# A nanobody against ribosomal protein uS19, one mutation at a time

The starting design is a nanobody that sits against helices and loops of its target, small ribosomal subunit protein uS19, using CDR2, CDR3 and part of its framework.

Target sequence: MGRSLKKGPFVDEHLMKKVEAQANDEKKKVIKTWSRRSTIFPSFIGYTIAVYDGRKHVPVYIQEDMVGHKLGEFAPTRTYKGHAADDKKTRRK

Starting nanobody: QLQLVESGGGLVQAGGSMRLSCAASRNIVRLSPGWHRQAPGKQRELVAKIYRDDPFYADSVKGRFTISRDNTKNTVYLQMNSLKVEDTAVYYCAAFDLPPKKTYWGQGTQVTVSS

Modelled complex:
């Protein structure tokens, strides 16, 4: 199968290590990350991962349904510029 | 609305194999379909999931179970090999959509692995 030679879905190495370090802990500490691109793996289920949204780290409680998606999908950016090619003609609010 | 209908469950001896199917009522290419299971007295747990082309597995089933899908038939499969008694559970097909943040569930199909 050609996939055996391919790098799997992206995950930040430091994030994965933090998850693995707490795998046997009864109480999981919140993990802060800037890695919006990281894929949510099954081992992440039950953690709260605080994901940077451009301003602050937004806590995201990881549920089964989220596996396979990127962390950033659950901490949407409120982009000042994303809607606002219009900002140049539209006053702030 | 999305409807999911599981089939293929039943009784199987330990060491045996079984294939579950999940038919979706519409195209699910954008969704993240998967399989969950709930054994008696336990919390429901993720078994396997596909997002785009990438499969993800719970550690307890890696190497034994294979998730796949056929987008032309809007069907998701779970091939279960080397079955163990602890694989006994009700297996649910699910598909997750974002946005909106919504999960669609099938009715469940019983898989019983006898020793």
């Amino acid at each position: 199968m050609g996939r055996s030679l391919k790098k799997g879905p992206f995950v930040d190495e430091h994030l994965m290590k933090k998850v693995e370090a707490q795998a046997n802990d009864e109480k999981k500490k919140v993990i802060k990350t800037w890695s919006r691109r990281s894929t949510i793996f099954p081992s992440f289920i039950g953690y709260t991962i605080a994901v940077y949204d451009g301003r602050k780290h937004v806590p995201v409680y990881i549920q089964e349904d989220m596996v396979g998606h990127k962390l950033g999908e659950f901490a949407p950016t409120r982009t000042y510029k994303g809607h606002a090619a219009d900002d140049k003609k539209t006053r702030r609010k | 609305q999305l409807q999911l209908v599981e089939s293929g469950g039943g009784l199987v001896q330990a060491g045996g194999s079984m294939r579950l199917s999940c038919a979706a009522s519409r195209n699910i290419v954008r969704l993240s379909p998967g399989w969950h299971r709930q054994a008696p007295g336990k919390q429901r747990e993720l078994v396997a999931k596909i997002y785009r082309d990438d499969p993800f597995y719970a550690d307890s089933v890696k190497g034994r179970f294979t998730i796949s899908r056929d987008n032309t038939k809007n069907t998701v499969y779970l091939q279960m090999n080397s079955l163990k008694v602890e694989d006994t559970a009700v297996y649910y097909c699910a598909a997750f959509d974002l946005p909106p943040k919504k999960t669609y569930w099938g009715q469940g199909t019983q898989v019983t692995v006898s020793s």

Residues are numbered sequentially along each chain, not by an antibody scheme. The nanobody's CDR2 covers a surface that includes target P9, P42 and V67 to H69, while CDR3 meets target D65, H69 and F74. In the framework, H36 hydrogen-bonds to target E64, and L46 rests against target P42, I45, E64 and V67.

All structures and binding changes here are computational predictions, not experimental observations. Each design makes one mutation in the parent sequence, meaning the best nanobody so far.

## Y51N

Y51 in CDR2 lies against target G68 and H69. Is replacing it with asparagine deleterious to binding?

Yes, it is predicted to be deleterious, and Y51 stays. The design has no reliable pose, but a short amide probably cannot cover this target loop as a broad ring does.

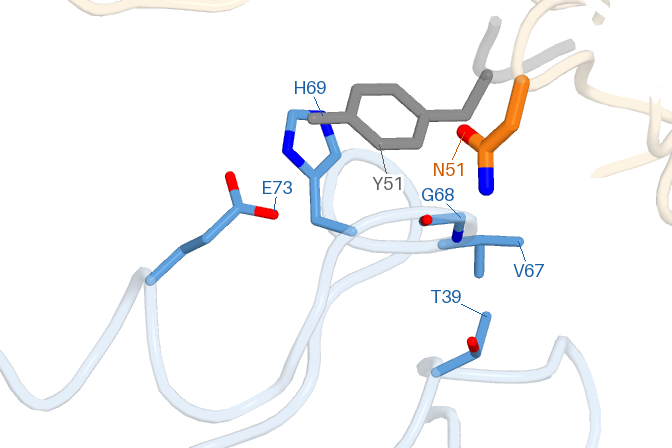
Y51N laid onto the parent's pose, with the old side chain gray, the new one orange and target residues, including G68 and H69, blue. Each close-up shows one of several predicted models, with close polar atoms joined by dashes; some don't hold up in repeat predictions, and the text doesn't count them.

## K49V

K49 in CDR2 touches target D65 and V67 and hydrogen-bonds to their backbone. Where does a design with valine here stand relative to the parent sequence?

Far behind in predicted binding, so lysine is kept. No convincing complex emerges. Valine has neither the reach nor the amino group to bond with backbone carbonyls, which likely explains the loss.

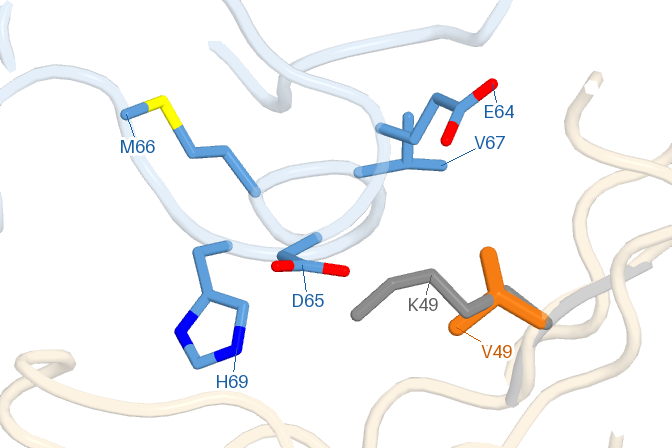
K49V laid onto the parent's pose, with target E64, D65, M66, V67 and H69.

## Y57W

Y57 in CDR2 only grazes target P42. Is a larger tryptophan bad news for binding?

No, the prediction is neutral, and the parent sequence is unchanged. Tryptophan brushes target P42 just as lightly, suggesting that extra ring area has little to meet here.

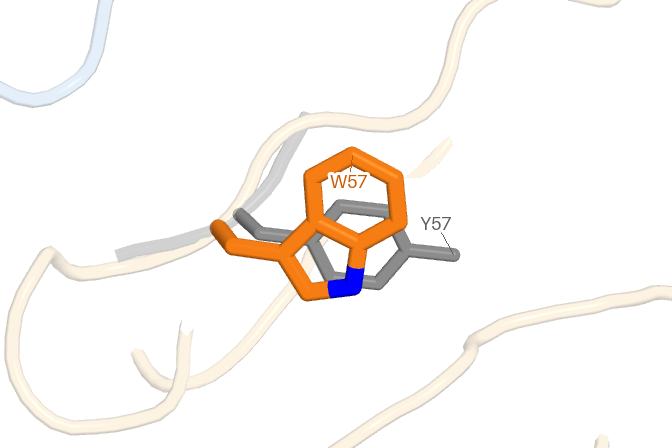
Y57W, with no target residue close enough to be drawn.

## F56M

F56 in CDR2 nestles among target P9, T39, F41, P42, V67 and G68. Does methionine harm binding?

Yes, modelled binding weakens, and F56 remains. The new pose is uncertain. Methionine is also hydrophobic, but its flexible chain probably fills this largely nonpolar patch less well than a rigid ring.

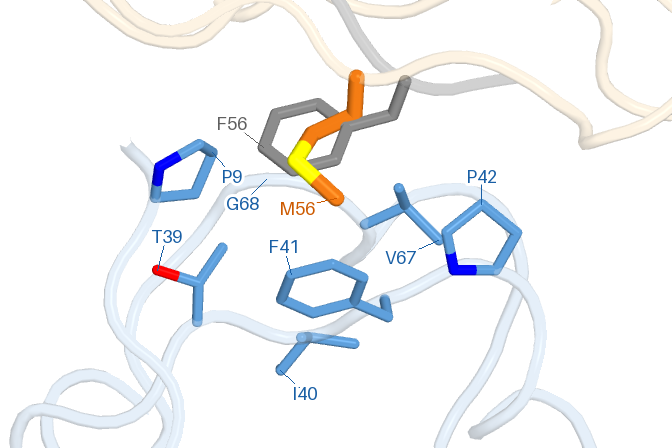
F56M among target P9, T39, F41, P42, V67 and G68.

## K101E

K101 in CDR3 makes glancing contact with target Q63 and M66. How does reversing its charge with glutamate compare with the parent sequence?

The two are predicted to be about level, and lysine stays. Glutamate has no lasting target contact, and hydrogen bonds from binder H36 to target E64 and from binder K49 to the target V67 backbone disappear. A positive charge here seems dispensable in this parent.

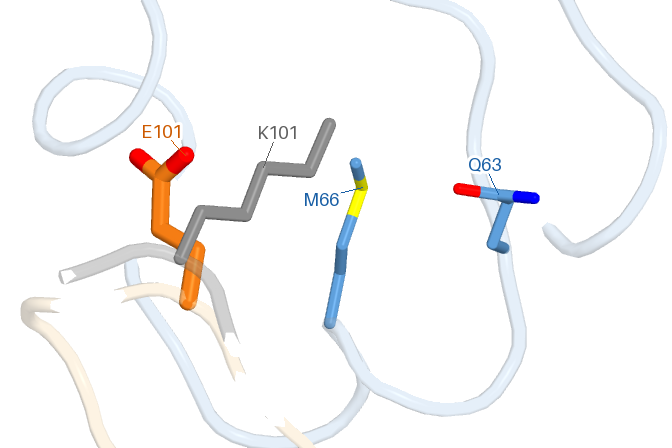
K101E with target Q63 and M66.

## T103F

T103 in CDR3 hydrogen-bonds to target D65. Does phenylalanine spell trouble?

Yes, predicted binding suffers badly, and the mutation is dropped. The design cannot be placed with confidence. Phenylalanine removes the hydroxyl and may also crowd the target's carboxylate with a bulky nonpolar ring.

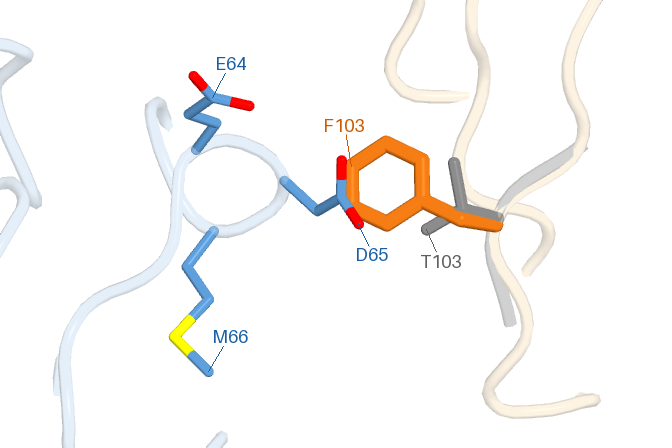
T103F laid onto the parent's pose, with target E64, D65 and M66.

## S32Q

S32 in CDR1 just reaches target V67 and H69. Is the longer glutamine detrimental?

Yes, it is predicted to be strongly detrimental, so serine stays. With no dependable pose the cause is unclear, though there may be room for only a small side chain.

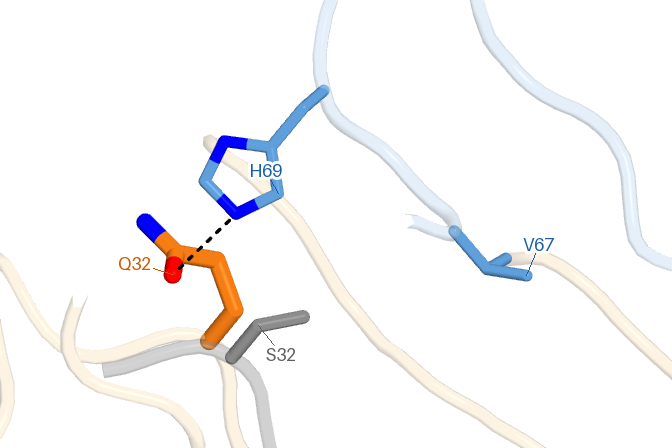
S32Q with target V67 and H69.

## L98N

L98 in CDR3 leans on target F74. Where does asparagine leave the design relative to the parent sequence?

About level in computed binding, and leucine is retained. Asparagine still meets target F74, perhaps because it resembles leucine in shape despite being polar.

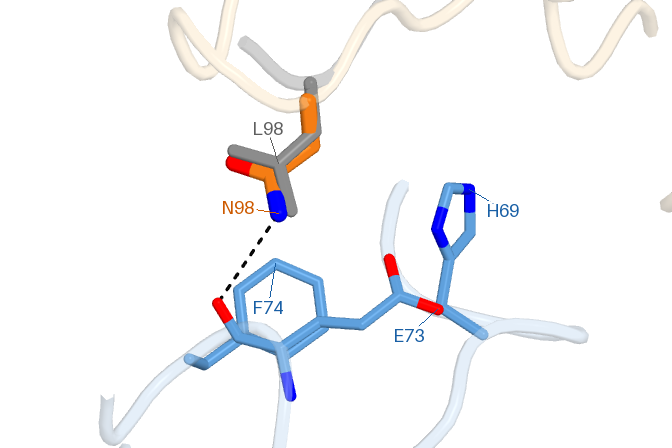
L98N with target H69, E73 and F74.

## K101L

Is it bad news to put leucine in place of K101, the CDR3 lysine that skims target Q63 and M66?

Yes, binding is expected to suffer, and the parent sequence stands. No trustworthy pose results. Since glutamate is tolerated, this position may prefer a charged, water-friendly side chain to a greasy one.

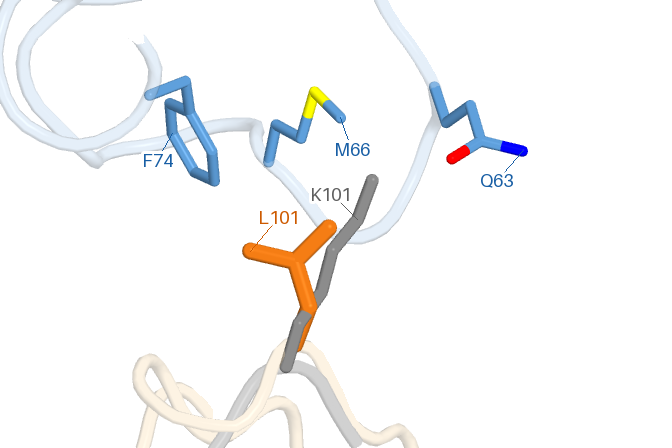
K101L laid onto the parent's pose, with target Q63, M66 and F74.

## Y51S

Is it deleterious to shrink Y51, the CDR2 ring against target G68 and H69, to serine?

Yes, predicted binding falls, and tyrosine is kept. The pose is unresolved, but a hydroxyl on so short a side chain apparently cannot stand in for tyrosine.

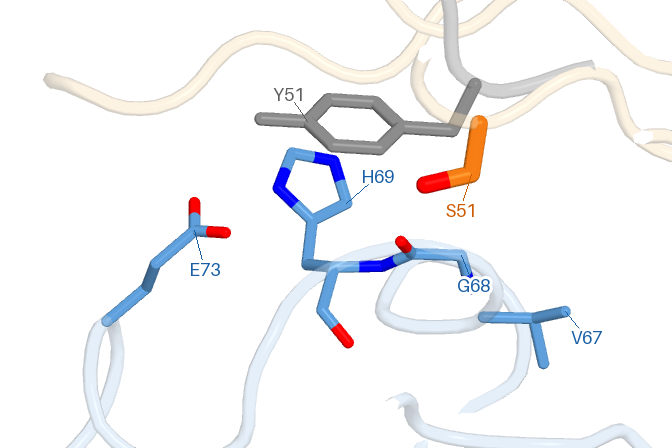
Y51S laid onto the parent's pose, with target V67, G68, H69 and E73.

## Y51L

How does the design rank if hydrophobic leucine replaces Y51 and its contacts with target G68 and H69?

Behind the parent sequence in predicted binding, again without a reliable pose, so Y51 stays. With asparagine, serine and leucine all falling short, tyrosine's flat shape and reach probably matter more than polarity or greasiness alone.

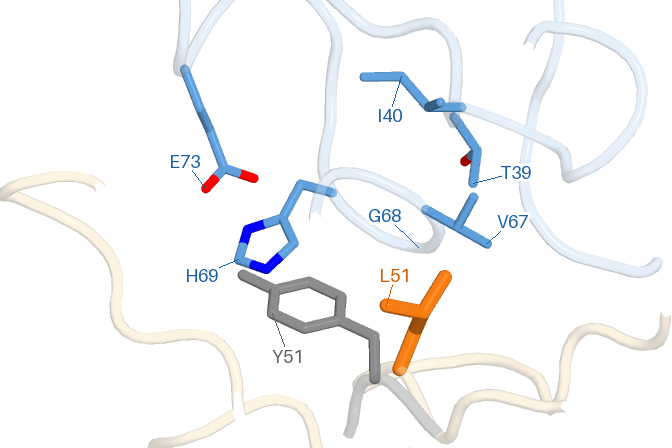
Y51L laid onto the parent's pose, with target residues including V67, G68 and H69.

## D54L

D54 in CDR2 sits against target P9. Does trading its charge for leucine hurt?

Yes, computed binding drops, and aspartate remains. The complex is too uncertain to show why. Leucine might seem a natural partner for proline, but aspartate may better suit a neighbourhood that includes the positively charged target R3 and K7.

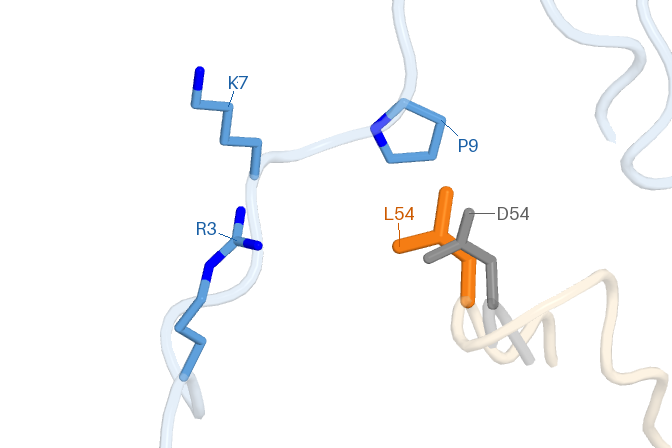
D54L with target R3, K7 and P9.

## F96Y

F96 in CDR3 contacts target D65, H69 and F74. Is adding a hydroxyl to make tyrosine deleterious?

No, it is predicted to be highly advantageous, and this design becomes the parent sequence. Of those contacts, Y96 keeps only target D65. Binder H36 also loses its hydrogen bond to target E64, binder K49 its packing against target D65, and binder L98 its contact with target F74.

These losses do not explain the gain. A polar ring tip may be more comfortable beside the acidic target D65, letting the interface settle differently.

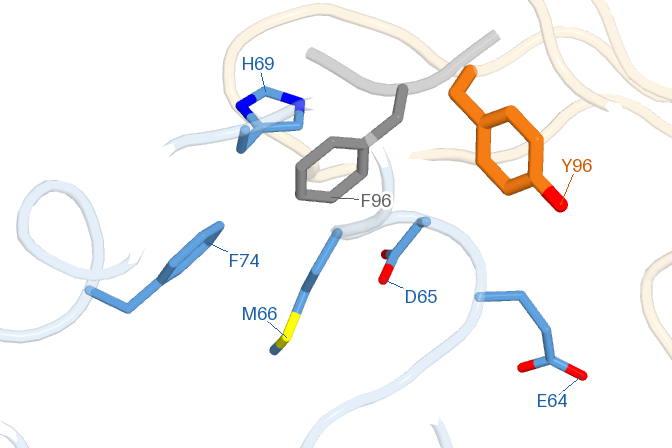
F96Y with target E64, D65, M66, H69 and F74.

## P100T

In the new parent sequence, P100 in CDR3 presses against target D65, H69 and F74. Where does a design with threonine here stand?

Behind in modelled binding, so proline is kept. Threonine makes no stable target contact, although binder L98 regains target F74 and binder T103 hydrogen-bonds to target D65. Proline probably supplies both a packing surface and a useful bend in the loop.

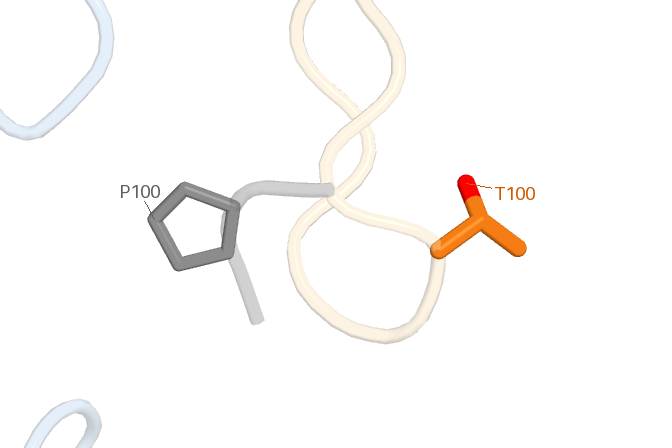
P100T with the parent laid onto the new pose and no target residue close enough to be drawn.

## D54L again

With Y96 in place, D54 in CDR2 still touches target P9. Is leucine bad news in this setting?

Yes, predicted binding falls sharply, and aspartate stays. Leucine keeps the contact with target P9, so that contact does not account for the loss. Both designs with this mutation suggest that aspartate's charge or its influence on loop shape matters.

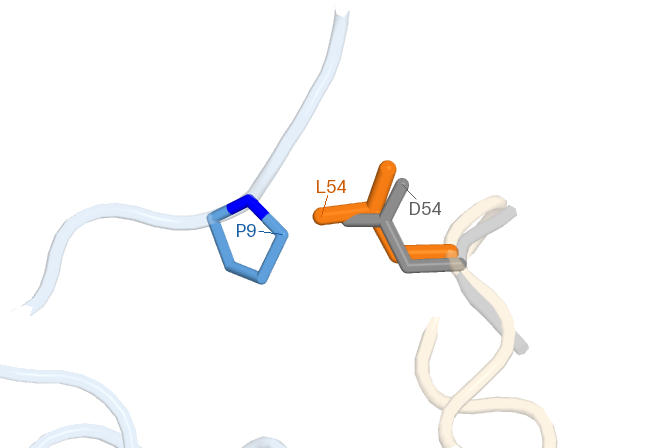
D54L with target P9.

## L98V

L98 in CDR3 now only brushes target H69. Is the shorter valine harmful?

Yes, the predicted harm is large, and leucine remains. Yet valine lies against target H69 and F74, binder Y96 gains target H69, and binder T103 hydrogen-bonds to target D65. The added contacts do not explain the result. Unlike leucine and the asparagine tolerated in the earlier parent, valine branches right next to the backbone, which may strain the loop.

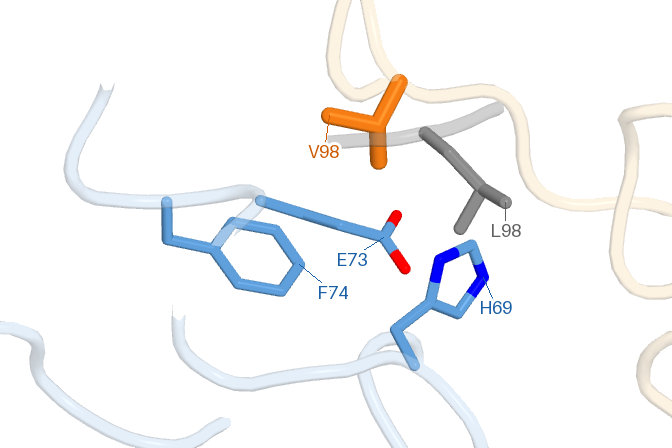
L98V with the parent laid onto the new pose, beside target H69, E73 and F74.

## D53G

D53 in CDR2 has no persistent contact with the target. How does glycine here compare with the parent sequence?

It comes out ahead in predicted binding and is carried forward with F96Y. Glycine has no steady contact either, so the effect is probably indirect. Its flexible backbone may ease the turn between binder Y51 and D54.

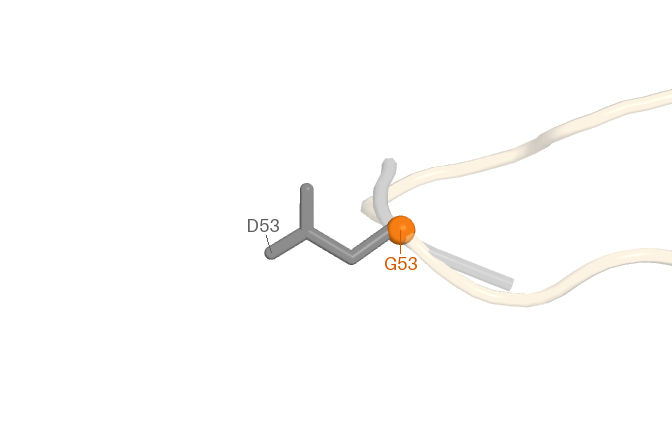
D53G, with no target residue near enough to be shown.

## D97S

D97 in CDR3 likewise lacks a stable target contact. Is serine bad news for binding?

No, it is good news: predicted binding rises, and the mutation is kept. Serine itself holds no steady contact, but binder K49 gains a hydrogen bond to the target E64 backbone, binder Y96 meets target E64, and binder L98 meets target D65. Removing a negative charge may let CDR3 settle closer to this acidic stretch.

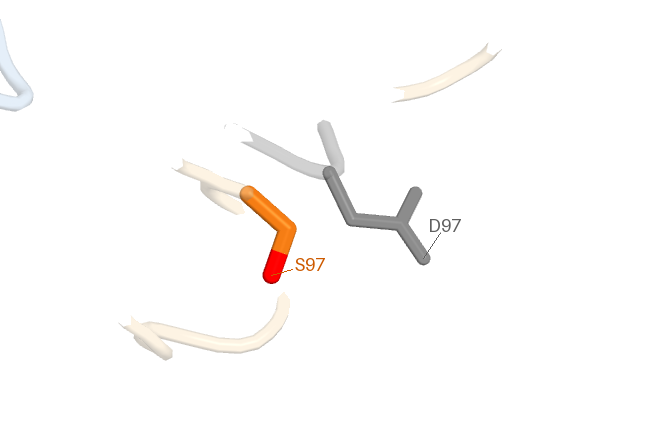
D97S, with no target residue close enough to be drawn.

## The resulting design

The best design overall combines D53G, F96Y and D97S. It ranks far above the start in predicted binding, and its interface is modelled with confidence.

Final nanobody: QLQLVESGGGLVQAGGSMRLSCAASRNIVRLSPGWHRQAPGKQRELVAKIYRGDPFYADSVKGRFTISRDNTKNTVYLQMNSLKVEDTAVYYCAAYSLPPKKTYWGQGTQVTVSS

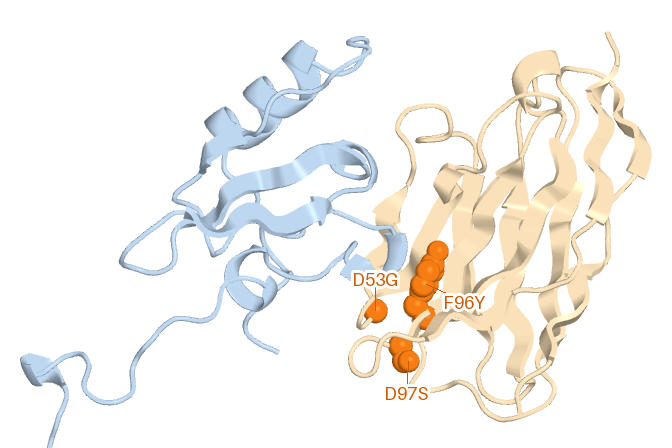
The whole final complex, with the target pale blue, the binder pale orange and the side chains that differ from the start as orange spheres.

## What does uS19 want from a binder?

The predictions favor two aromatic rings and a lysine in CDR2. F56 covers the patch around target F41, P42 and V67, Y51 lies on target G68 and hydrogen-bonds to target H69, and K49 bonds to the backbone of target E64, D65 and V67. Beside target P9, aspartate is preferred to leucine at binder position 54.

Around the acidic target E64 and D65, they favor tyrosine at binder position 96. In the final model, framework R44 forms a salt bridge with target E64, while binder K101 forms one with target D65 and hydrogen-bonds to target Q63. Binder L46 adds nonpolar packing against target P42, I45 and V67, and binder L98 spans target D65, M66, H69 and F74. The framework's roles rest on modelled contacts alone, since no design mutates it.

Within the binder's loops, the predictions favor keeping P100 and replacing the aspartates at 53 and 97 with glycine and serine. They argue against shortening K49, removing the rings at 51 or 56, adding bulk at 32 or 103, and placing leucine at 54 or 101 or valine at 98, even where a mutation adds contacts.